User: The surface I'm asking about belongs to a DUF3800 domain-containing protein from Actinomycetes. The binder covers an exposed strand near the target's C-terminus, the charged helices beside it and a loop near the N-terminus. Here are the two chains.
Target: MHAVRSKIMERFGRGSHVFVDESKARGYYIAAAAVSSGDLQATSRELRGLVRRGQRRIHFTHESDSSRRSILSSMCELDVRVVVYEVHGADDKTARTLCVEQLVIDAADGGANRLVLERDESLEHADRKLIAATLRGRDGRADLQYAHAGPAEHPQLWVADAVAWCYQARGDWIRRCDSIVEAVVRLR
Starting binder, 88 residues: PPVVLVRDPGGRLEPLDGPPTEEDLRSQRERFRARVRRYLRRARRRGPSRSLEAFVARELAIMGVDEADLAEFLEDAREVVREEAAAA
What holds them together?

Reply: Two kinds of contact. The binder's strand 1 pairs with the target's end strand: V3 and L5 make backbone hydrogen bonds to the target's V184 and R186. The binder's helix 1 brings a row of arginines to the target's acidic residues, including E46, E77 and E182. Helix 2 lies near the target's G13, D79 and R81, and D69 on helix 3 is close to the target's R5. Both the structures and the changes in binding discussed here are computed predictions, not measurements. The starting binder is the first reference.

User: True or false: R7W, on strand 1, makes the binder a weaker binder of the target.

Reply: True; it is predicted to become much weaker. In the reference, R7 hydrogen-bonds to the target's Q102. W7 instead packs against the target's L187, and its backbone bonds to R186. Nearby, P2 loses its contact with the target's A183, and L5 loses M9. Tryptophan's bulk may be hard to fit here without disturbing its neighbours. The reference is unchanged.

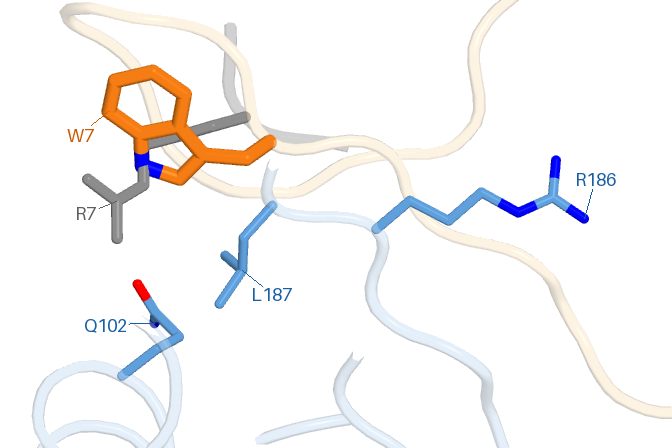
R7W, with the old side chain in gray, the new one in orange and the target's Q102, R186 and L187 in blue. Throughout, dashed lines are the polar contacts of just the one model drawn; the text goes by what most predictions agree on, which may be fewer bonds.

User: Say we engineered D69A into helix 3 of the binder. Gain, loss, or no real change in binding?

Reply: Loss, by prediction, though not a drastic one. D69 packs on the target's H2 and R5 and forms a salt bridge with R5. A69 still touches H2 but has no charge to offer R5. Losing that charge pair may contribute, but contacts alone don't prove it. The swap is dropped.

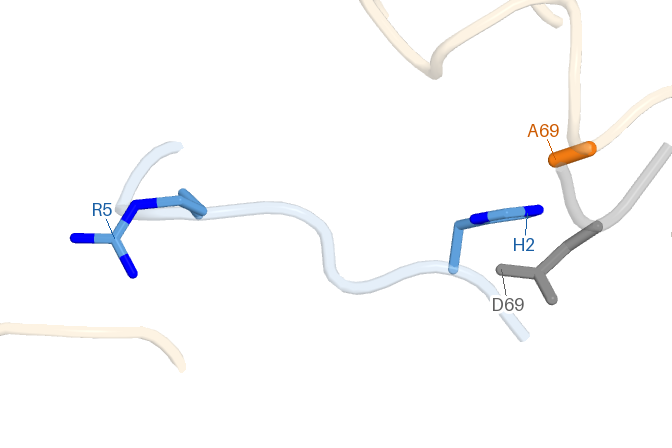
D69A beside the target's H2 and R5.

User: Is R50I+D69T harmful or helpful? One position is in the loop after helix 1, the other on helix 3.

Reply: Neither, apparently; predicted binding is about the same. R50 forms salt bridges with the target's D39 and D79, while I50 only grazes G38. T69 has no lasting contact with the target, so the bridge to R5 is gone here too. Meanwhile, the binder's R42 gains a salt bridge with D39, and R41 loses its bridge with E77. The new R42 bridge may offset some of the lost charge pairing. So a mutant can lose the R5 bridge without a predicted drop in binding, and the contacts don't show why this one differs from D69A. The reference stays.

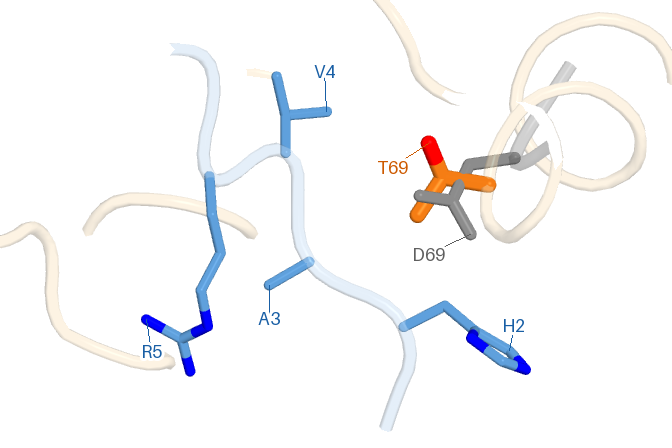
D69T in the double mutant, near the target's H2, A3, V4 and R5.

User: Would the P2K+R7L variant, with both swaps near the binder's N-terminus, hurt its grip on the target?

Reply: Yes, it is expected to weaken binding severely. P2 packs on the target's V181 and A183, but K2 finds no steady partner. L7 gives up the hydrogen bond to Q102 for a marginal touch on A183. The pose shifts, V3 loses its backbone bond to V184, and L5 leaves M9. A charged lysine probably suits the nonpolar V181 and A183 poorly, but the two swaps came together, so the blame can't be divided. Neither is kept.

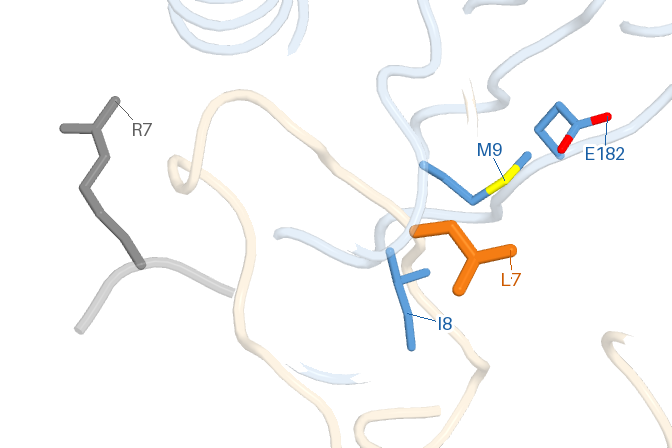
R7L in the double mutant, near the target's I8, M9 and E182.

User: Is complex formation with the target favoured or disfavoured by L13P+D69A, on strand 2 and helix 3?

Reply: Disfavoured, according to the prediction, by a plain margin. L13 packs on the target's Q102 and V185; P13 has no steady contact. A69 again keeps H2 but loses R5. The pose shifts, and new contacts appear: R7's backbone bonds to R186, R31 forms a salt bridge with E10, and R41 packs on E77. L5 loses M9. D69A alone also gave a plain predicted loss, so L13P can't be assigned a cost of its own. The reference still stands.

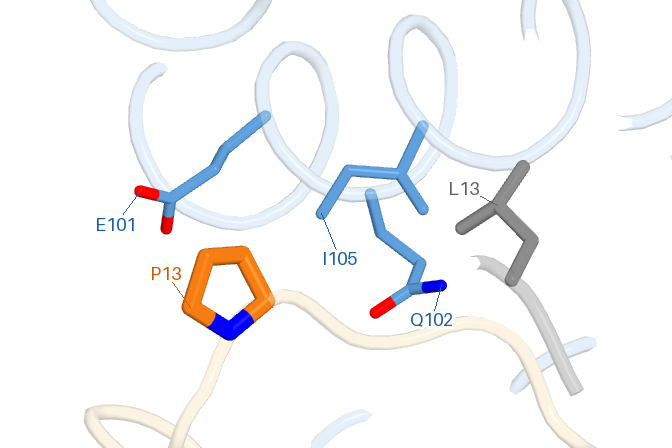
L13P in the double mutant, near the target's E101, Q102 and I105.

User: True or false: E59N, on helix 2, makes the binder a weaker binder of the target.

Reply: False; it is predicted to become stronger. E59 forms a salt bridge with the target's R81 but also sits close to D79, which carries the same negative charge. N59 keeps a hydrogen bond to R81. Being neutral, asparagine probably eases the repulsion from D79 while still giving R81 a polar partner. E59N is carried forward into the new reference.

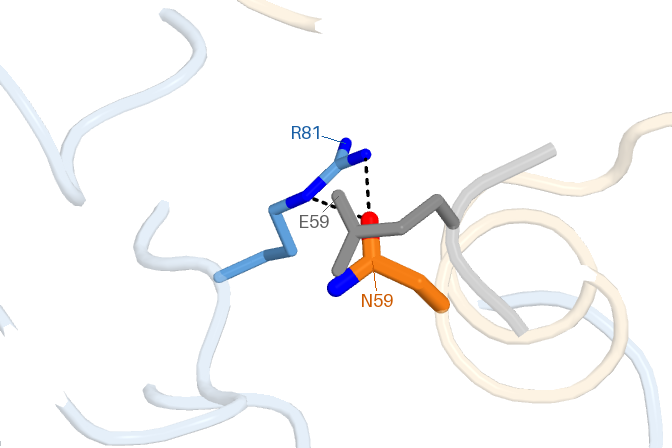
E59N facing the target's R81.

User: Say we engineered S27H+V36L into helix 1 of this new reference. Gain, loss, or no real change in binding?

Reply: Gain, by prediction. Yet neither position touches the target before or after the swaps. The pose shifts: R35 now hydrogen-bonds to the backbone of the target's S179, and R58 to F12's backbone and to S16. P2 loses V184, and R31 loses its salt bridge with E182. Any benefit is presumably indirect, but the contacts don't explain it, and the two swaps can't be separated. Both join E59N in the reference.

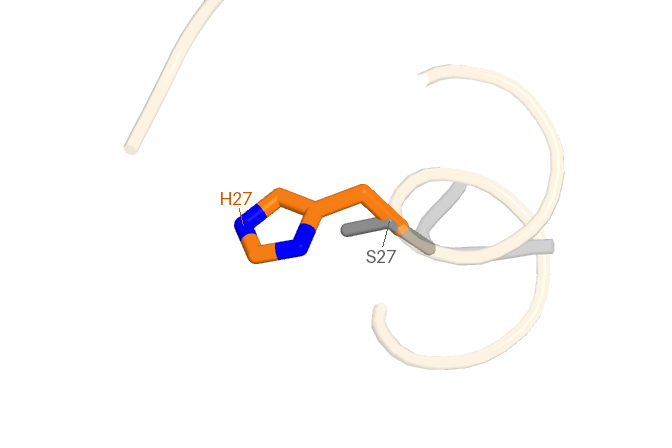
S27H in the double mutant, with no target residue close enough to be drawn.

User: Is L16E+M63P harmful or helpful? Position 16 is in a loop, and 63 is on helix 2.

Reply: Harmful, apparently, and by a large predicted margin. L16 and M63 make only slight contact with the target's R186 and E182. E16 gains a salt bridge with R186, and P63 packs on V4 and I8. Elsewhere, S49 loses its hydrogen bond to D39, and R58 trades its bonds to F12 and S16 for a salt bridge with D79. Proline fits poorly within helices, so M63P may be the costly half, though this pair doesn't isolate it. The reference is unchanged.

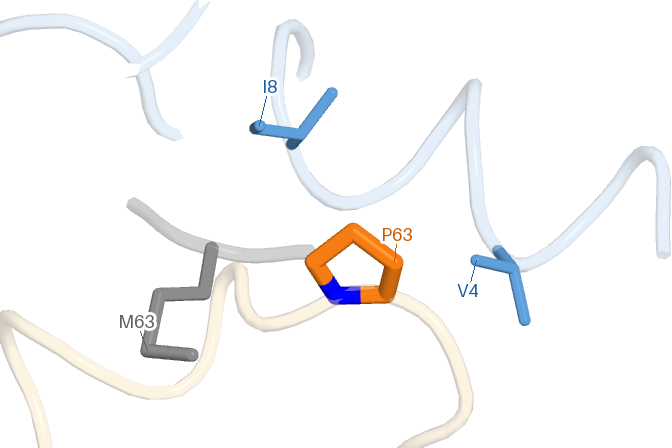
M63P in the double mutant, near the target's V4 and I8.

User: Would the R7P+E14V variant, with swaps on strands 1 and 2, hurt the binder's grip on the target?

Reply: No, binding is expected to hold about steady. R7 loses its hydrogen bond to the target's Q102, and P7 packs on L187 instead. Neither E14 nor V14 has a steady contact. The Q102 bond therefore seems dispensable, at least in this pair. Proline is also much smaller than tryptophan, which fits the idea that bulk was the trouble in R7W. The swaps are not carried forward.

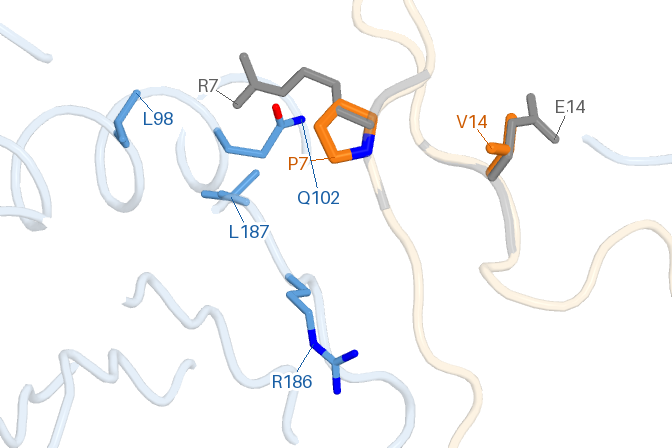
R7P and E14V, with the target's L98, Q102, R186 and L187.

User: Is complex formation with the target favoured or disfavoured by R7P+I62P, on strand 1 and helix 2?

Reply: Disfavoured, strongly, in the prediction. I62 packs on the target's R11, F12, G13, R81 and E182; P62 keeps only R11. P7 packs on V181. As the pose shifts, P2 moves from V181 and A183 to L187, V3 gains a backbone bond to R186 but leaves A183, and L5 packs on V184. Since R7P was tolerated alongside E14V, suspicion falls on I62P, but this mutant can't settle it. The reference stays.

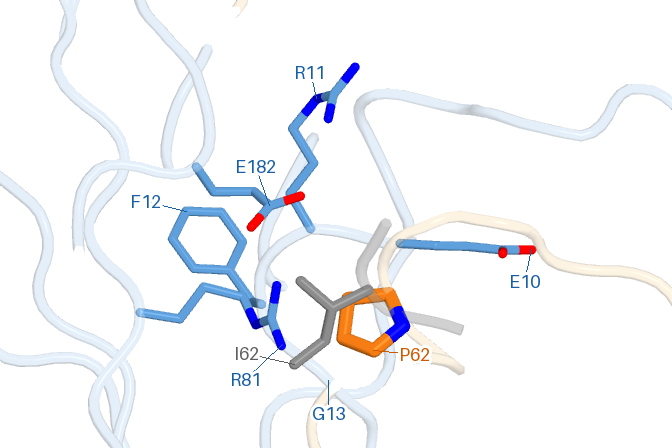
I62P in the double mutant, near the target's E10, R11, F12, G13, R81 and E182.

User: True or false: R31L+R58E, on helices 1 and 2, makes the binder a weaker binder of the target.

Reply: True; it is predicted to become much weaker. R31 hydrogen-bonds to the backbone of the target's D178 and V181, which L31's nonpolar side chain cannot do. R58 bonds to F12's backbone and to S16 and packs on S36; E58 just reaches S36. A61 also loses E10, and I62 loses F12 and E182, while P2 gains V184. Losing polar contacts at both sites may matter, but the shares are unknown. Neither swap is kept.

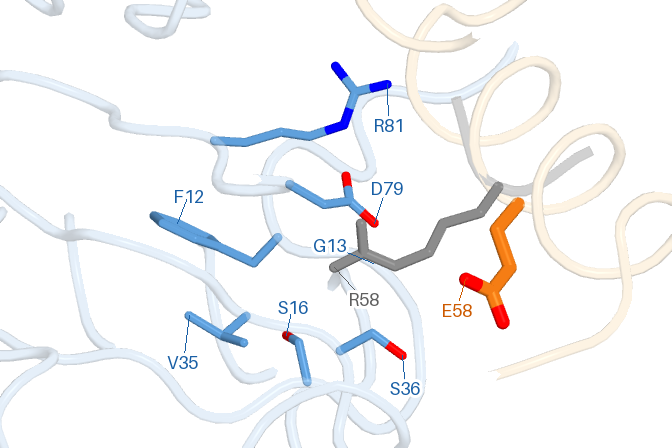
R58E in the double mutant, near the target's F12, G13, S16, V35, S36, D79 and R81.

User: Say we engineered L5D into strand 1 of the binder. Gain, loss, or no real change in binding?

Reply: Loss, and a large one by prediction. L5 packs on the target's V185 while its backbone bonds to V184 and R186. D5 retains only a faint touch on R186. The pose shifts: V4 picks up a backbone bond to R186, but V3 loses its own to V184 as well as its packing on A183, and P2 leaves V181. New contacts from R42 and R45 to E77 don't rescue the predicted binding. A charged aspartate is probably a poor replacement for leucine against a valine. The reference holds.

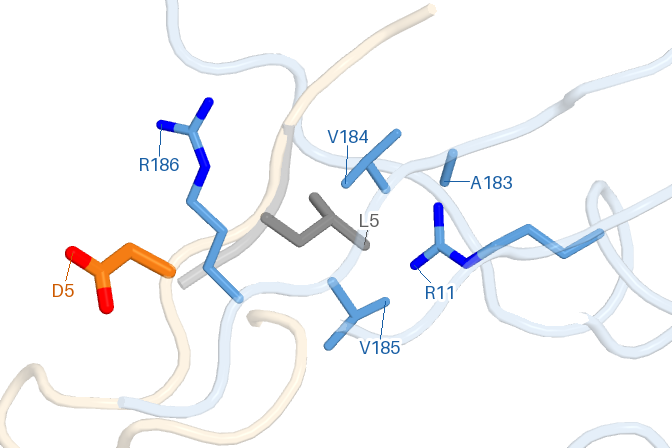
L5D near the target's R11, A183, V184, V185 and R186.

User: Is I62P, alone on helix 2, harmful or helpful?

Reply: Harmful, apparently, and again by a large predicted margin. This time the swap is isolated. P62 keeps R81 but loses R11, F12, G13 and E182. R38 also loses E77, R42 loses D39, and R58 loses F12's backbone, despite new salt bridges from R45 to E77 and R50 to D39. Proline offers a smaller nonpolar surface than isoleucine and suits a helix poorly; either could contribute. I62 stays in the reference.

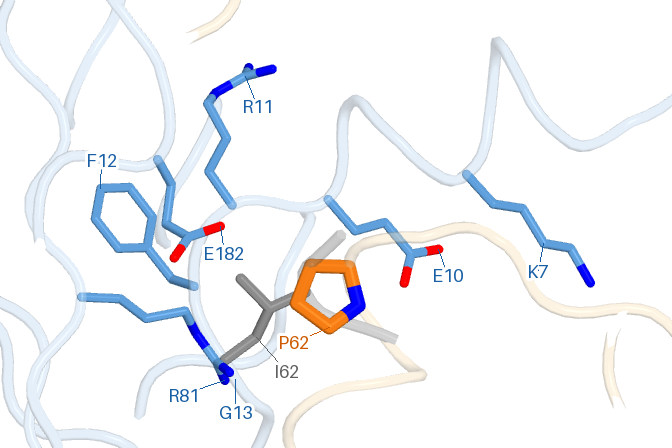
I62P near the target's K7, E10, R11, F12, G13, R81 and E182.

User: Would the E14V+R58E variant, on strand 2 and helix 2, hurt the binder's grip on the target?

Reply: No, predicted binding holds about steady. E58 loses F12 and S16 but hydrogen-bonds to the target's S36, and V14 lightly touches M9. The pose shifts: P2 gains E182 and V184, and L5 gains M9, while R35 loses S179, A61 loses E10 and I62 loses F12. Glutamate can still serve as a polar partner for S36, which may help. R58E thus looks tolerable here, which makes R31L the likelier culprit in the earlier pair, though not a proven one. The reference is unchanged.

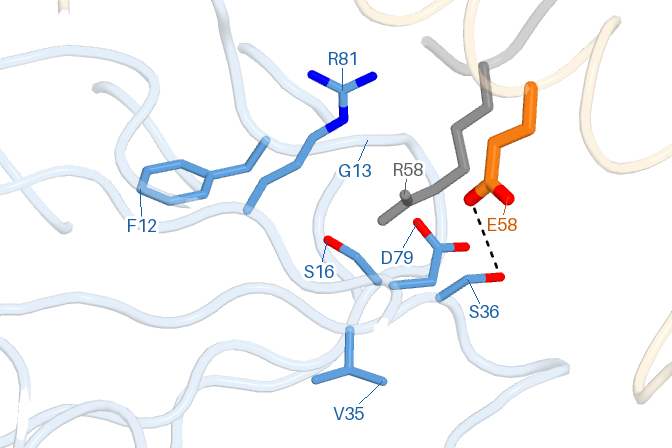
R58E in the double mutant, near the target's F12, G13, S16, V35, S36, D79 and R81.

User: Is complex formation with the target favoured or disfavoured by F55Y, on helix 2?

Reply: Disfavoured, by a plain predicted margin. F55 packs on the target's D79, but Y55 scarcely meets it. R35 loses S179's backbone, R42 loses D39 and R58 loses F12's backbone; R50 gains a salt bridge with D39. Tyrosine's extra hydroxyl may sit less comfortably here than phenylalanine's plain ring. F55 stays.

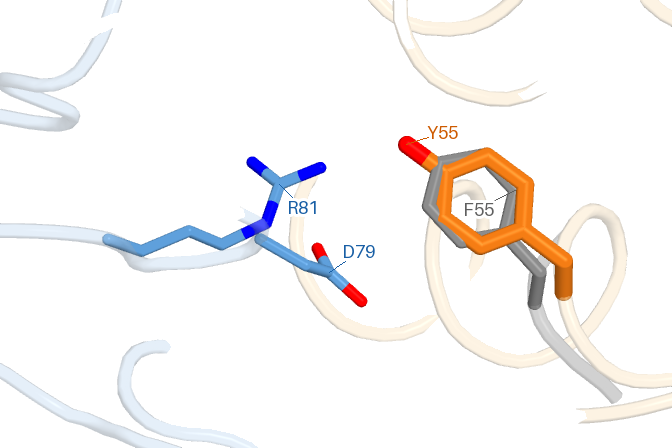
F55Y near the target's D79 and R81.

User: Which design does that leave as the best?

Reply: The starting binder plus E59N, S27H and V36L, predicted to bind far better than the start.
Final binder: PPVVLVRDPGGRLEPLDGPPTEEDLRHQRERFRARLRRYLRRARRRGPSRSLEAFVARNLAIMGVDEADLAEFLEDAREVVREEAAAA

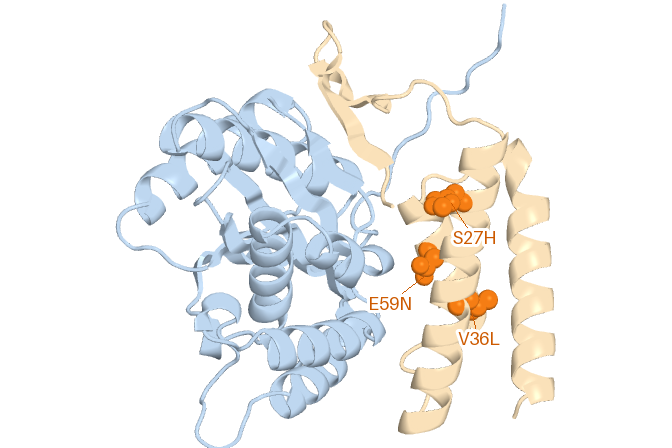
The whole final complex, with the target in pale blue, the binder in pale orange and the side chains that differ from the start as orange spheres.

User: So what does this target want from a binder?

Reply: The predictions favor a nonpolar strand 1 along the target's end strand. Keep leucine at 5, against V185, and avoid aspartate there. Proline at 2 suits V181 and A183; lysine looks risky, though it was tried only with R7L. Position 7 tolerates proline, at least beside E14V, but not tryptophan.

On helix 2, keep isoleucine at 62 and phenylalanine at 55, and avoid proline at 62. At 59, a neutral polar asparagine suits R81 with D79 close by. Position 58 seems flexible, since glutamate there was tolerated with E14V.

On helix 1, arginines at 35, 38, 42 and 46 meet the target's acidic residues and exposed backbone. They were never swapped, so their importance is inferred from contacts. Arginine at 31 is probably worth keeping, though leucine was tested only together with R58E. Histidine at 27 and leucine at 36 are predicted to help as a pair, for reasons the contacts don't reveal.

At 69, aspartate is the safer choice near R5: alanine is predicted to cost binding, while threonine passed only alongside R50I.